Scientist: The target is a DUF1934 domain-containing protein from Bacillales: MPDNQPHKYGVSITLASRYDGETSVLSVGGEAVQKGKQLYIRFEEPGQGPQGPEVSVRTTIKILEDELRIIRHGGVESEQSFQSGRRLPGFYRSPYTQFNLSTETSTLGISRQGRSLTAAWEYELYVYDEPSGQFAISLHIQEEP

The starting antibody Fv, with heavy and light chains each numbered sequentially, is: VH: QVQLVQSGAEVKKPGSSVKVSCKASGGSISKYLFSWVRQAPGQGLEWMGWIYLKVGKTNYAQKFQGRVIITADESSNTAYMELNSLKSEDTAVYYCAKAYYERNSKEIRYFQNAFDIWGQGTMVTVSS VL: DIVLTQTPLSLPVSLGDQASISCRSSQSLQNFFIVIRLHWYLQKPGQSPKLLIYKASKRFSGVPDRFSGSGSGTDFTLKISRVEAEDLGVYFCSQAVLFWSTTFGAGTKLELK

Folding the sequences together gives this model.
């Protein structure tokens, strides 16, 4: 069966999060799948859930032209969506609790060149309609040789 | 400045209940997120749950789910923690504590879930 | 649940010593999309706990600059550059997930030799 779409390809992923003047950086290997206009990035975060089990968190980042969605499974279940100028609903769930959240994105920039991608966005996290933190995120995806 | 003053020590029999009060002054309890934390003799600190009256929500530690009830009365500016079906291992000092918040440059308030103001503690002794 | 392991459990010192207290999390507290923070408290004998350091490294109002906190991920440290008598007591680390739960370490007793 002919398939002209790229299947999977290996990527290196650099994800940085800045909150309250502090920066956390994750550099991991993962995979990318291009399906039409959608790019899917998949990786595992090192076995880090606040709820106890030493199970890795499997993360998918779905990237479209003007929006980005982060989906996490494993030790936690969560979804967060980002689109410039929008406050979008999401959730966070563990074995012990769940809460609805929303993210109000002020800016989202996505720049693609071939199989490389840079994304940067800033948002306010809301929990129980309370502002709960301002984040600046950068994502850099490079095709592995 | 917020201050938290708790009710006095109690001696209880196994199987009974206790209700500890925490009266706030210098600020309204509806403005803050309040937690209850206990400390058994010679032991560490154990978080029991929080109440946030502004949004009408509570959350309990799994260990205490079904036995603890945290409430607040805005008119008396007082929070309460009730622990049911007491056992000897519930002998502890019970604290109420207020979550710290910071404001950013735009005056938006952010809770940190660090506890900046604590009540004086209430000793609850469970013995037969 | 996240377990916080403090070392040492007892730290005998002389006044004027430098002291260092470790807090290790069973899981990384680094998270890119929700807020998980580590805090330090001091409980002096007969008193309620008092907040010393929040967000791993920020001194709470009125805390002397001889206290410093550092660390990220799983490993966190509280340092006292020159111990004074008022610093004696039990030090607790805690972790908190915003609007959810809090856990505490078992404590480190700072005491005179």
């Amino acid at each position: 069966m002919p398939d002209n779409q790229p299947h999977k390809y290996g990527v290196s992923i650099t994800l940085a999060s800045r909150y309250d003047g502090e920066t956390s950086v994750l550099s991991v290997g993962g995979e990318a799948v291009q399906k039409g206009k959608q790019l899917y990035i998949r990786f595992e975060e090192p076995g880090q859930g606040p709820q106890g089990p030493e199970v890795s968190v499997r993360t998918t980042i779905k990237i479209l032209e003007d929006e980005l969605r982060i989906i996490r499974h494993g030790g936690v279940e969560s979804e967060q969506s980002f689109q410039s100028g929008r406050r979008l609903p999401g959730f966070y769930r563990s074995p012990y609790t769940q809460f609805n959240l929303s993210t109000e994105t002020s800016t989202l920039g996505i720049s693609r060149q071939g199989r490389s991608l840079t994304a940067a966005w800033e948002y306010e996290l809301y929990v129980y309609d309370e502002p709960s933190g301002q984040f600046a995120i950068s994502l850099h995806i490079q095709e592995e040789p | 400045q917020v201050q938290l003053v708790q009710s006095g020590a109690e001696v209880k029999k196994p199987g009974s209940s206790v209700k500890v009060s925490c009266k706030a002054s210098g600020g309204s309890i509806s403005k803050y997120l309040f937690s209850w934390v206990r400390q058994a003799p010679g032991q560490g600190l154990e978080w029991m749950g929080w109440i946030y009256l502004k949004v009408g929500k509570t959350n309990y530690a799994q260990k205490f789910q079904g036995r603890v009830i945290i409430t607040a009365d805005e008119s008396s500016n007082t929070a309460y923690m009730e622990l049911n079906s007491l056992k000897s291992e519930d002998t502890a000092v019970y604290y109420c504590a207020k979550a710290y918040y910071e404001r950013n440059s735009k005056e938006i308030r952010y809770f940190q879930n660090a506890f900046d103001i604590w009540g004086q503690g209430t000793m609850v002794t469970v013995s037969s | 649940d996240i377990v916080l392991t403090q070392t040492p459990l007892s730290l005998p010192v002389s006044l004027g010593d430098q002291a260092s207290i470790s807090c290790r999390s069973s899981q990384s507290l680094q998270n890119f999309f929700i807020v998980i923070r580590l805090h330090w408290y001091l409980q002096k004998p007969g008193q309620s706990p008092k907040l010393l350091i929040y967000k791993a490294s920020k001194r709470f109002s009125g805390v002397p600059d001889r206290f410093s906190g550092s660390g990220s991920g799983t490993d966190f440290t509280l340092k006292i550059s020159r111990v004074e008598a008022e610093d004696l007591g039990v030090y607790f680390c805690s972790q908190a997930v915003l609007f959810w739960s809090t856990t505490f370490g078992a404590g480190t007793k700072l005491e005179l030799k």

All structures and outcomes here come from computation, not experiment.

What does light Trp100→Met do?

Colleague: It is predicted to be harmless, ranking about the same, and the parent sequence stays. In this CDR-L3 position, methionine keeps tryptophan's contacts with target Tyr92 and Thr97 and trades Pro50 and Ser94 for Phe99. A flexible hydrophobic chain seems to serve as well as the rings.

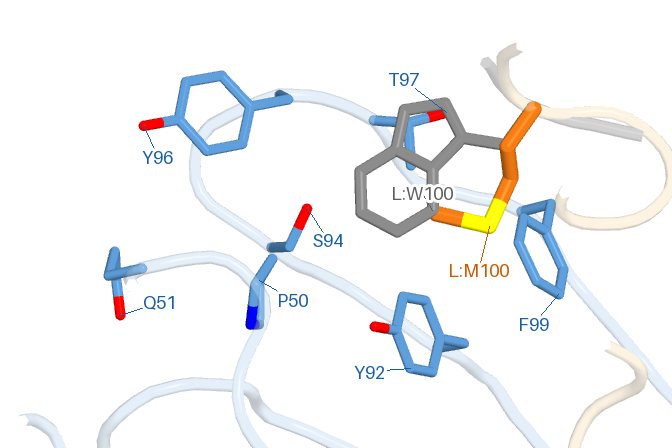
Light Trp100→Met near target Tyr92, Thr97 and Phe99, with the old side chain gray, the new one orange and target residues blue. Only one of the repeated predictions is pictured each time, with dashes for its possible hydrogen bonds; a bond that most other predictions lack is treated as absent in the text.

Scientist: What about heavy Tyr52→Phe and Lys57→Gln with light Gln30→Asn and Phe33→Trp?

Colleague: Predicted binding is stronger, and this becomes the parent sequence. In CDR-L1, Trp33 still meets target Ile70 and Arg72, leaves Leu15 and Gln80, and reaches Leu26, Phe43 and Thr59. It also hydrogen-bonds to target Glu45, which phenylalanine cannot do. Light Asn30 adds a hydrogen bond to target Ser24, while heavy Gln57 stays against target Tyr128. Heavy Phe52 loses its hydrogen bond to target Glu130, but heavy Tyr101 makes one. No single mutation can take the credit.

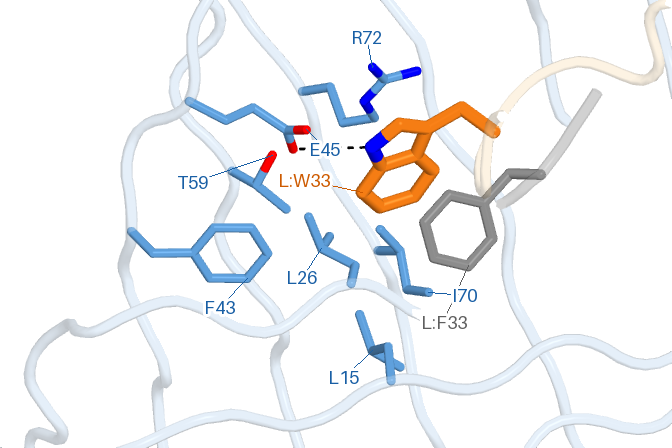
Light Phe33→Trp among target Leu26, Phe43, Glu45, Ile70 and Arg72.

Scientist: And heavy Val55→Ile with light Phe32→Tyr, Ile36→Leu and Leu98→Thr?

Colleague: This mutant ranks far worse and is dropped. Heavy Ile55 keeps target Tyr128, light Tyr32 covers much the same strand surface, light 36 remains without a steady partner, and light Thr98 moves from target Ser132 to Tyr92 and Thr97. The antibody shifts, losing the hydrogen bonds from heavy Tyr101 and light Asn30, but the contacts identify no culprit.

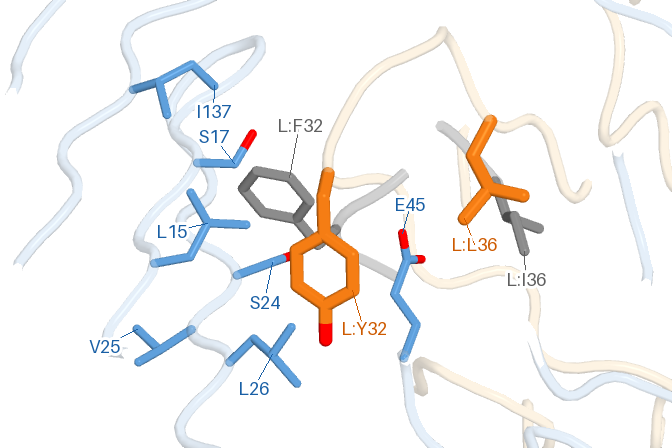
Light Phe32→Tyr and Ile36→Leu with target Leu15, Ser17, Ser24 and Leu26.

Scientist: How does heavy Phe52→Trp and Tyr110→Ser with light Ile36→Val fare?

Colleague: The combination is expected to hurt, so the parent stays. In CDR-H3, Tyr110 hydrogen-bonds to target Glu124 and lies along Pro131 to Gly133. Serine, probably too short for that, only grazes target Tyr19. Heavy Trp52 sits closer against target Glu130, light Val36 finds no lasting contact, and the pose moves.

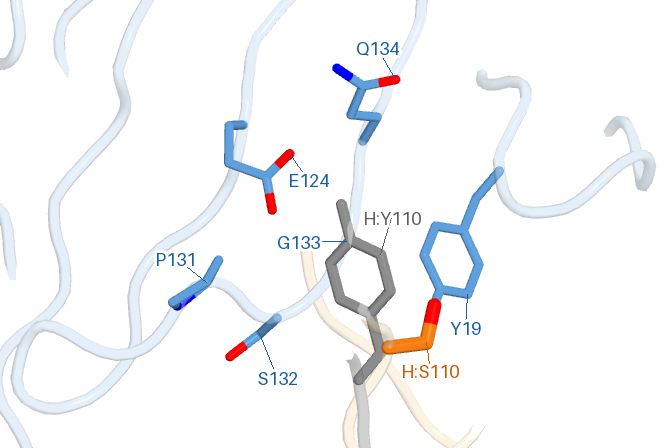
Heavy Tyr110→Ser beside target Tyr19, Glu124 and Pro131 to Gly133.

Scientist: Take heavy Trp50→Ile and Tyr101→Trp with light Phe32→Ser.

Colleague: Predicted binding is weaker, and none is kept. Heavy 50 loses its faint touch on target Tyr128, and heavy 101 its hydrogen bond to Glu130. Light Ser32 gains a backbone hydrogen bond to target Ser17 but gives up Ala16, Ser24 and Leu26 as the pose shifts. Serine may leave that patch too bare.

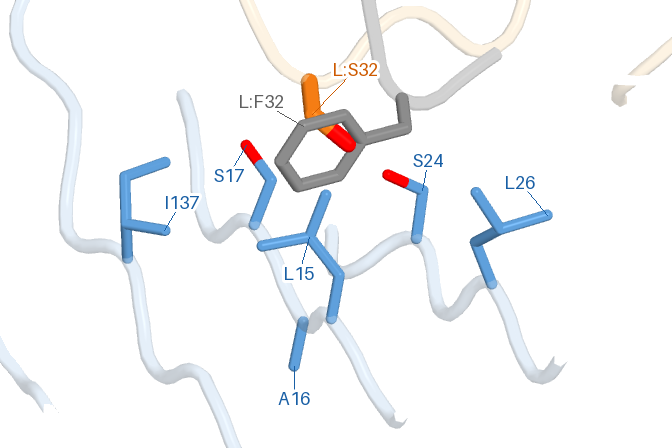
Light Phe32→Ser over target Leu15, Ser17, Ser24 and Leu26.

Scientist: What if the only mutation is light Trp33→Glu?

Colleague: It is predicted to bind far more weakly, so tryptophan stays. Glutamate forms a salt bridge with target Arg72 and touches Gln80, but loses Leu26, Phe43, Thr59, Ile70 and the hydrogen bond to Glu45. A charge pair apparently cannot replace a large ring in this partly hydrophobic site, and Glu45 may repel another acid.

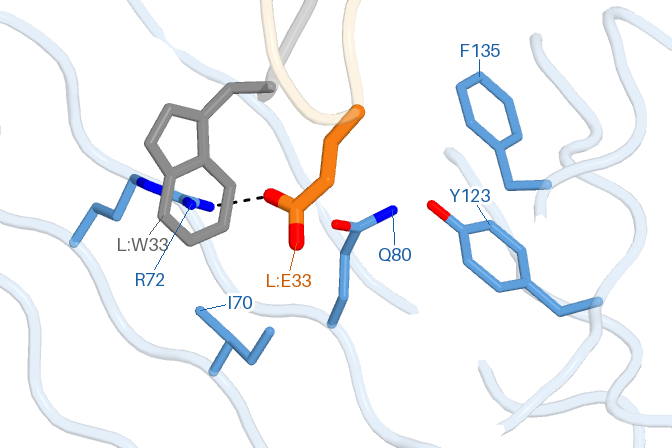
Light Trp33→Glu near target Ile70, Arg72 and Gln80, with the old binder overlaid on the new pose.

Scientist: And heavy Gln57→Thr with light Asn30→Thr, Val35→Asp and Lys55→Val?

Colleague: That ranks far worse and is discarded. No reliable arrangement emerges, so only the old contacts offer clues. Heavy Gln57 meets target Tyr128, light Asn30 bonds to Ser24, light Val35 rests against Tyr19 and Phe135, and light Lys55 pairs with Asp20. Putting a charge against those rings or removing the salt bridge could each be costly.

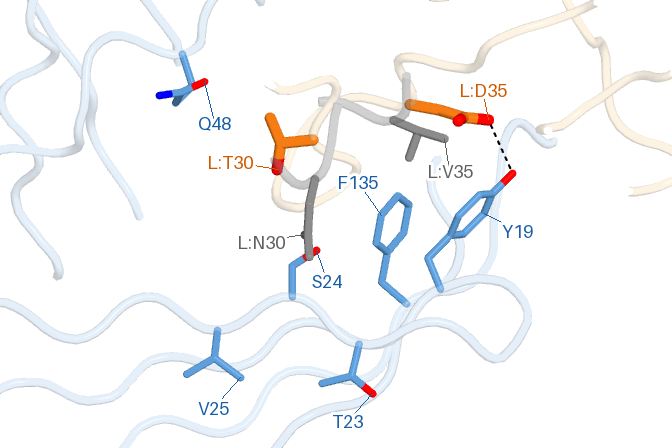
Light Val35→Asp and Asn30→Thr with target Tyr19, Ser24 and Phe135.

Scientist: What happens with heavy Asn59→Asp, Arg109→Ser and Phe111→Tyr plus light Ile34→Val?

Colleague: The set is predicted to be harmful, leaving the parent unchanged. Heavy 59 loses its slight contact with target Tyr96 and Thr97, heavy 109 still only brushes Pro131, and heavy 111 leaves Glu130. Light Val34 settles on target Tyr92, which isoleucine only skims. The pose shifts and heavy Tyr101 and light Asn30 lose their hydrogen bonds, which may outweigh that gain.

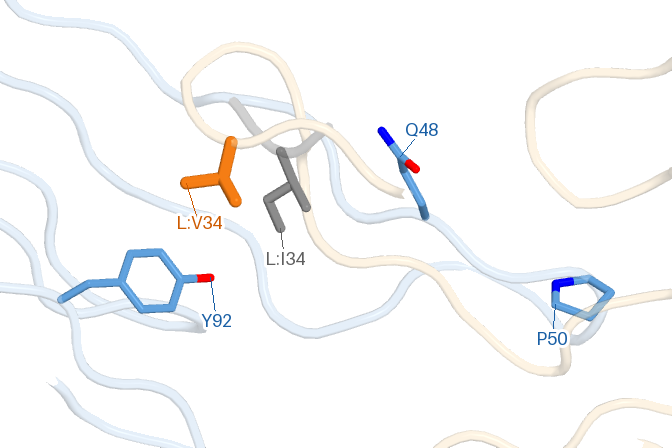
Light Ile34→Val near target Gln48, Pro50 and Tyr92.

Scientist: Consider heavy Tyr101→Phe and Ile108→Gly with light Phe32→Trp and Phe99→Leu.

Colleague: This mutant ranks worse and is set aside. Without its hydroxyl, heavy 101 cannot bond to target Glu130. Heavy Gly108 loses target Pro131, and light Leu99 loses Val127 and Tyr128. Light Trp32 keeps most of its patch and adds a backbone bond to target Ser17 in a shifted pose. Loosening the hold along target Val127 to Pro131 is a plausible cause.

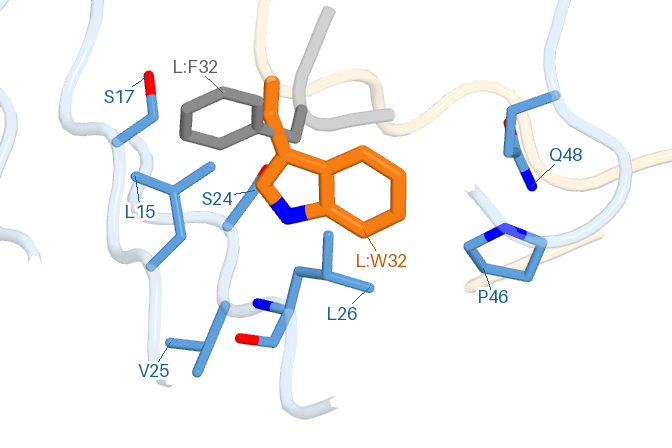
Light Phe32→Trp against target Leu15, Ser17, Ser24 and Leu26.

Scientist: And heavy Lys54→Thr with light Trp33→Ser, Val35→Tyr and Trp100→Tyr?

Colleague: Predicted binding is much weaker, so the parent stands. The complex is too uncertain to read new contacts from. Heavy Lys54's salt bridge to target Glu130 is no longer possible, and light Trp33's ring is gone. Tyrosine may also crowd target Tyr19 and Phe135 at light 35, while its fit at light 100, by target Tyr92, is unknown.

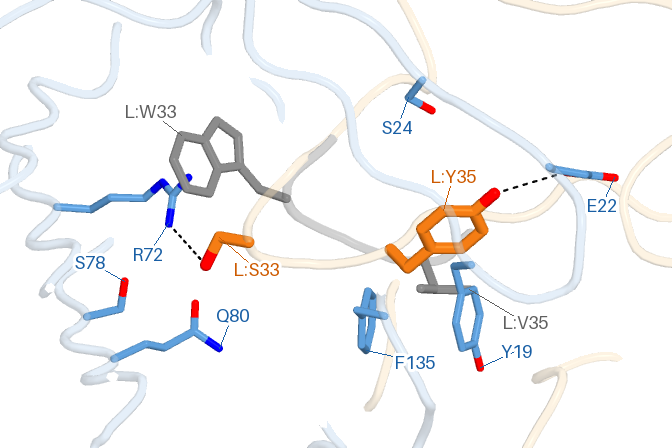
Light Trp33→Ser and Val35→Tyr with target Tyr19, Arg72, Gln80 and Phe135.

Scientist: What about heavy Tyr110→Arg with light Val35→Pro and Trp100→Met?

Colleague: Together they are expected to help, giving a new parent sequence. Heavy Arg110 replaces the hydrogen bond to target Glu124 with a salt bridge and keeps Pro131 and Ser132. Light Pro35, still compact and nonpolar, adds target Leu125 to Tyr19 and Phe135. Heavy Arg109 now pairs with target Glu130 in place of heavy Tyr101, and heavy Phe111 bonds backbone to backbone with Pro131. Light Met100 again trades target Pro50 for Phe99. It makes little difference alone in the starting design, so the other two are likelier sources of the gain.

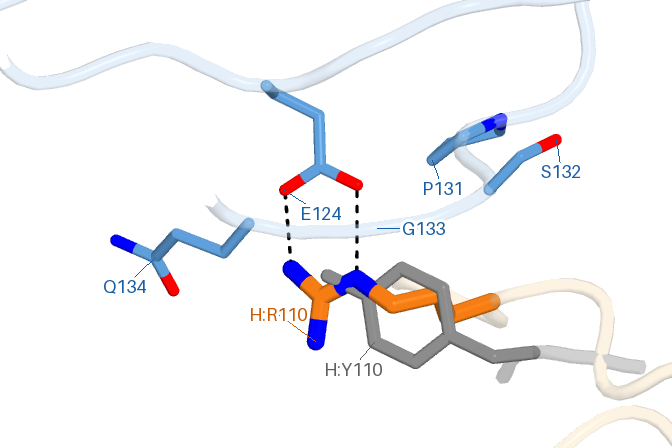
Heavy Tyr110→Arg beside target Glu124, Pro131 and Ser132.

Scientist: And light Phe32→Leu by itself?

Colleague: It is predicted to bind more tightly and becomes the parent sequence. Leucine keeps target Leu15, Ser17, Ser24, Leu26 and the backbone bond to Ser17, but sheds Ala16 and Val25. Elsewhere, light Ser101 gains a hydrogen bond to target Gln51. The local contacts don't explain the improvement, though leucine may simply fit more easily.

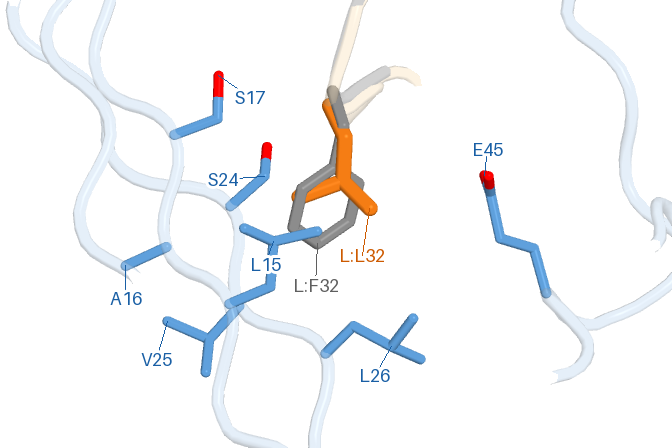
Light Phe32→Leu over target Leu15, Ser17, Ser24 and Leu26.

Scientist: What does light Leu32→Tyr do?

Colleague: It ranks worse, so leucine stays. Tyrosine adds target Val25 and Gln48, yet light Asn31 and Ile34 lose their backbone hydrogen bonds to target Tyr19. The larger ring may push the loop out of position.

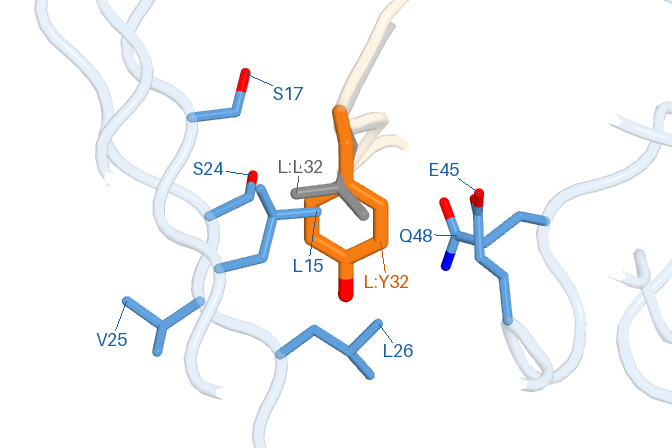
Light Leu32→Tyr with target Ser17, Val25, Leu26 and Gln48.

Scientist: And heavy Ile108→Lys with light Asn30→Val, Arg37→Tyr and Ser101→Pro?

Colleague: Predicted binding is weaker, and the parent is retained. Light Tyr37 touches target Tyr19 and hydrogen-bonds to Asp20, but forfeits arginine's salt bridge there and its bond to the Ser132 backbone. Heavy 108 loses target Pro131, light 101 loses Gln51, and the backbone bonds to Tyr19 disappear. Light Val30's closer contact with target Ser24 seemingly cannot compensate.

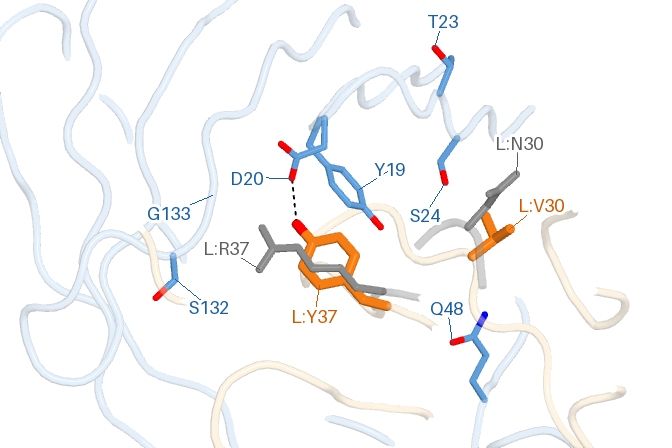
Light Arg37→Tyr and Asn30→Val near target Tyr19, Asp20, Ser24 and Ser132.

Scientist: Which design is best overall?

Colleague: The one carrying heavy Tyr52→Phe, Lys57→Gln and Tyr110→Arg with light Gln30→Asn, Phe32→Leu, Phe33→Trp, Val35→Pro and Trp100→Met. It ranks far better than the start, with a confidently predicted interface: VH: QVQLVQSGAEVKKPGSSVKVSCKASGGSISKYLFSWVRQAPGQGLEWMGWIFLKVGQTNYAQKFQGRVIITADESSNTAYMELNSLKSEDTAVYYCAKAYYERNSKEIRRFQNAFDIWGQGTMVTVSS VL: DIVLTQTPLSLPVSLGDQASISCRSSQSLNNLWIPIRLHWYLQKPGQSPKLLIYKASKRFSGVPDRFSGSGSGTDFTLKISRVEAEDLGVYFCSQAVLFMSTTFGAGTKLELK

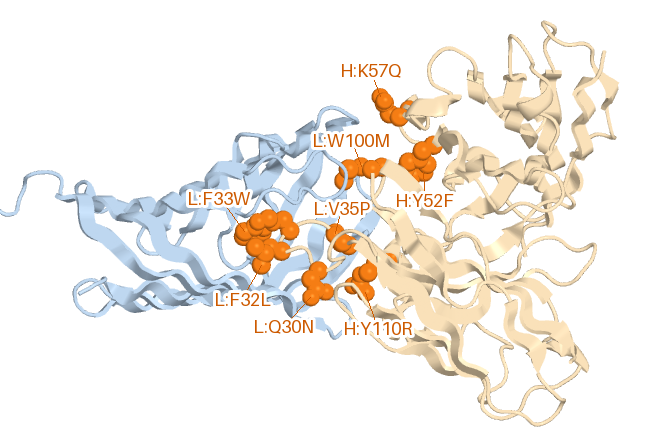
The final complex, with the target pale blue, the binder pale orange and side chains that differ from the start as orange spheres.

Scientist: So what does this target want from a binder?

Colleague: The predictions favor a largely hydrophobic CDR-L1 against the target's strands. The clearest preferences, from single mutations, are leucine over phenylalanine or tyrosine at light 32, by target Leu15 and Leu26, and tryptophan over glutamate at light 33, by Ile70, Arg72 and Glu45. Light 100 accepts methionine or tryptophan by target Tyr92.

Less certainly, they favor a compact nonpolar residue at light 35 against target Tyr19 and Phe135, and hydrophobic contact from light Phe99 and heavy Ile108 along target Val127 to Pro131. Positive side chains suit the target's acids: light Arg37 and Lys55 at Asp20, heavy Arg110 at Glu124, and heavy Lys54 and Arg109 at Glu130.

They disfavor acids at light 33 or 35, serine in place of the large contacting side chains, and extra bulk that costs CDR-L1 its backbone bonds to target Tyr19.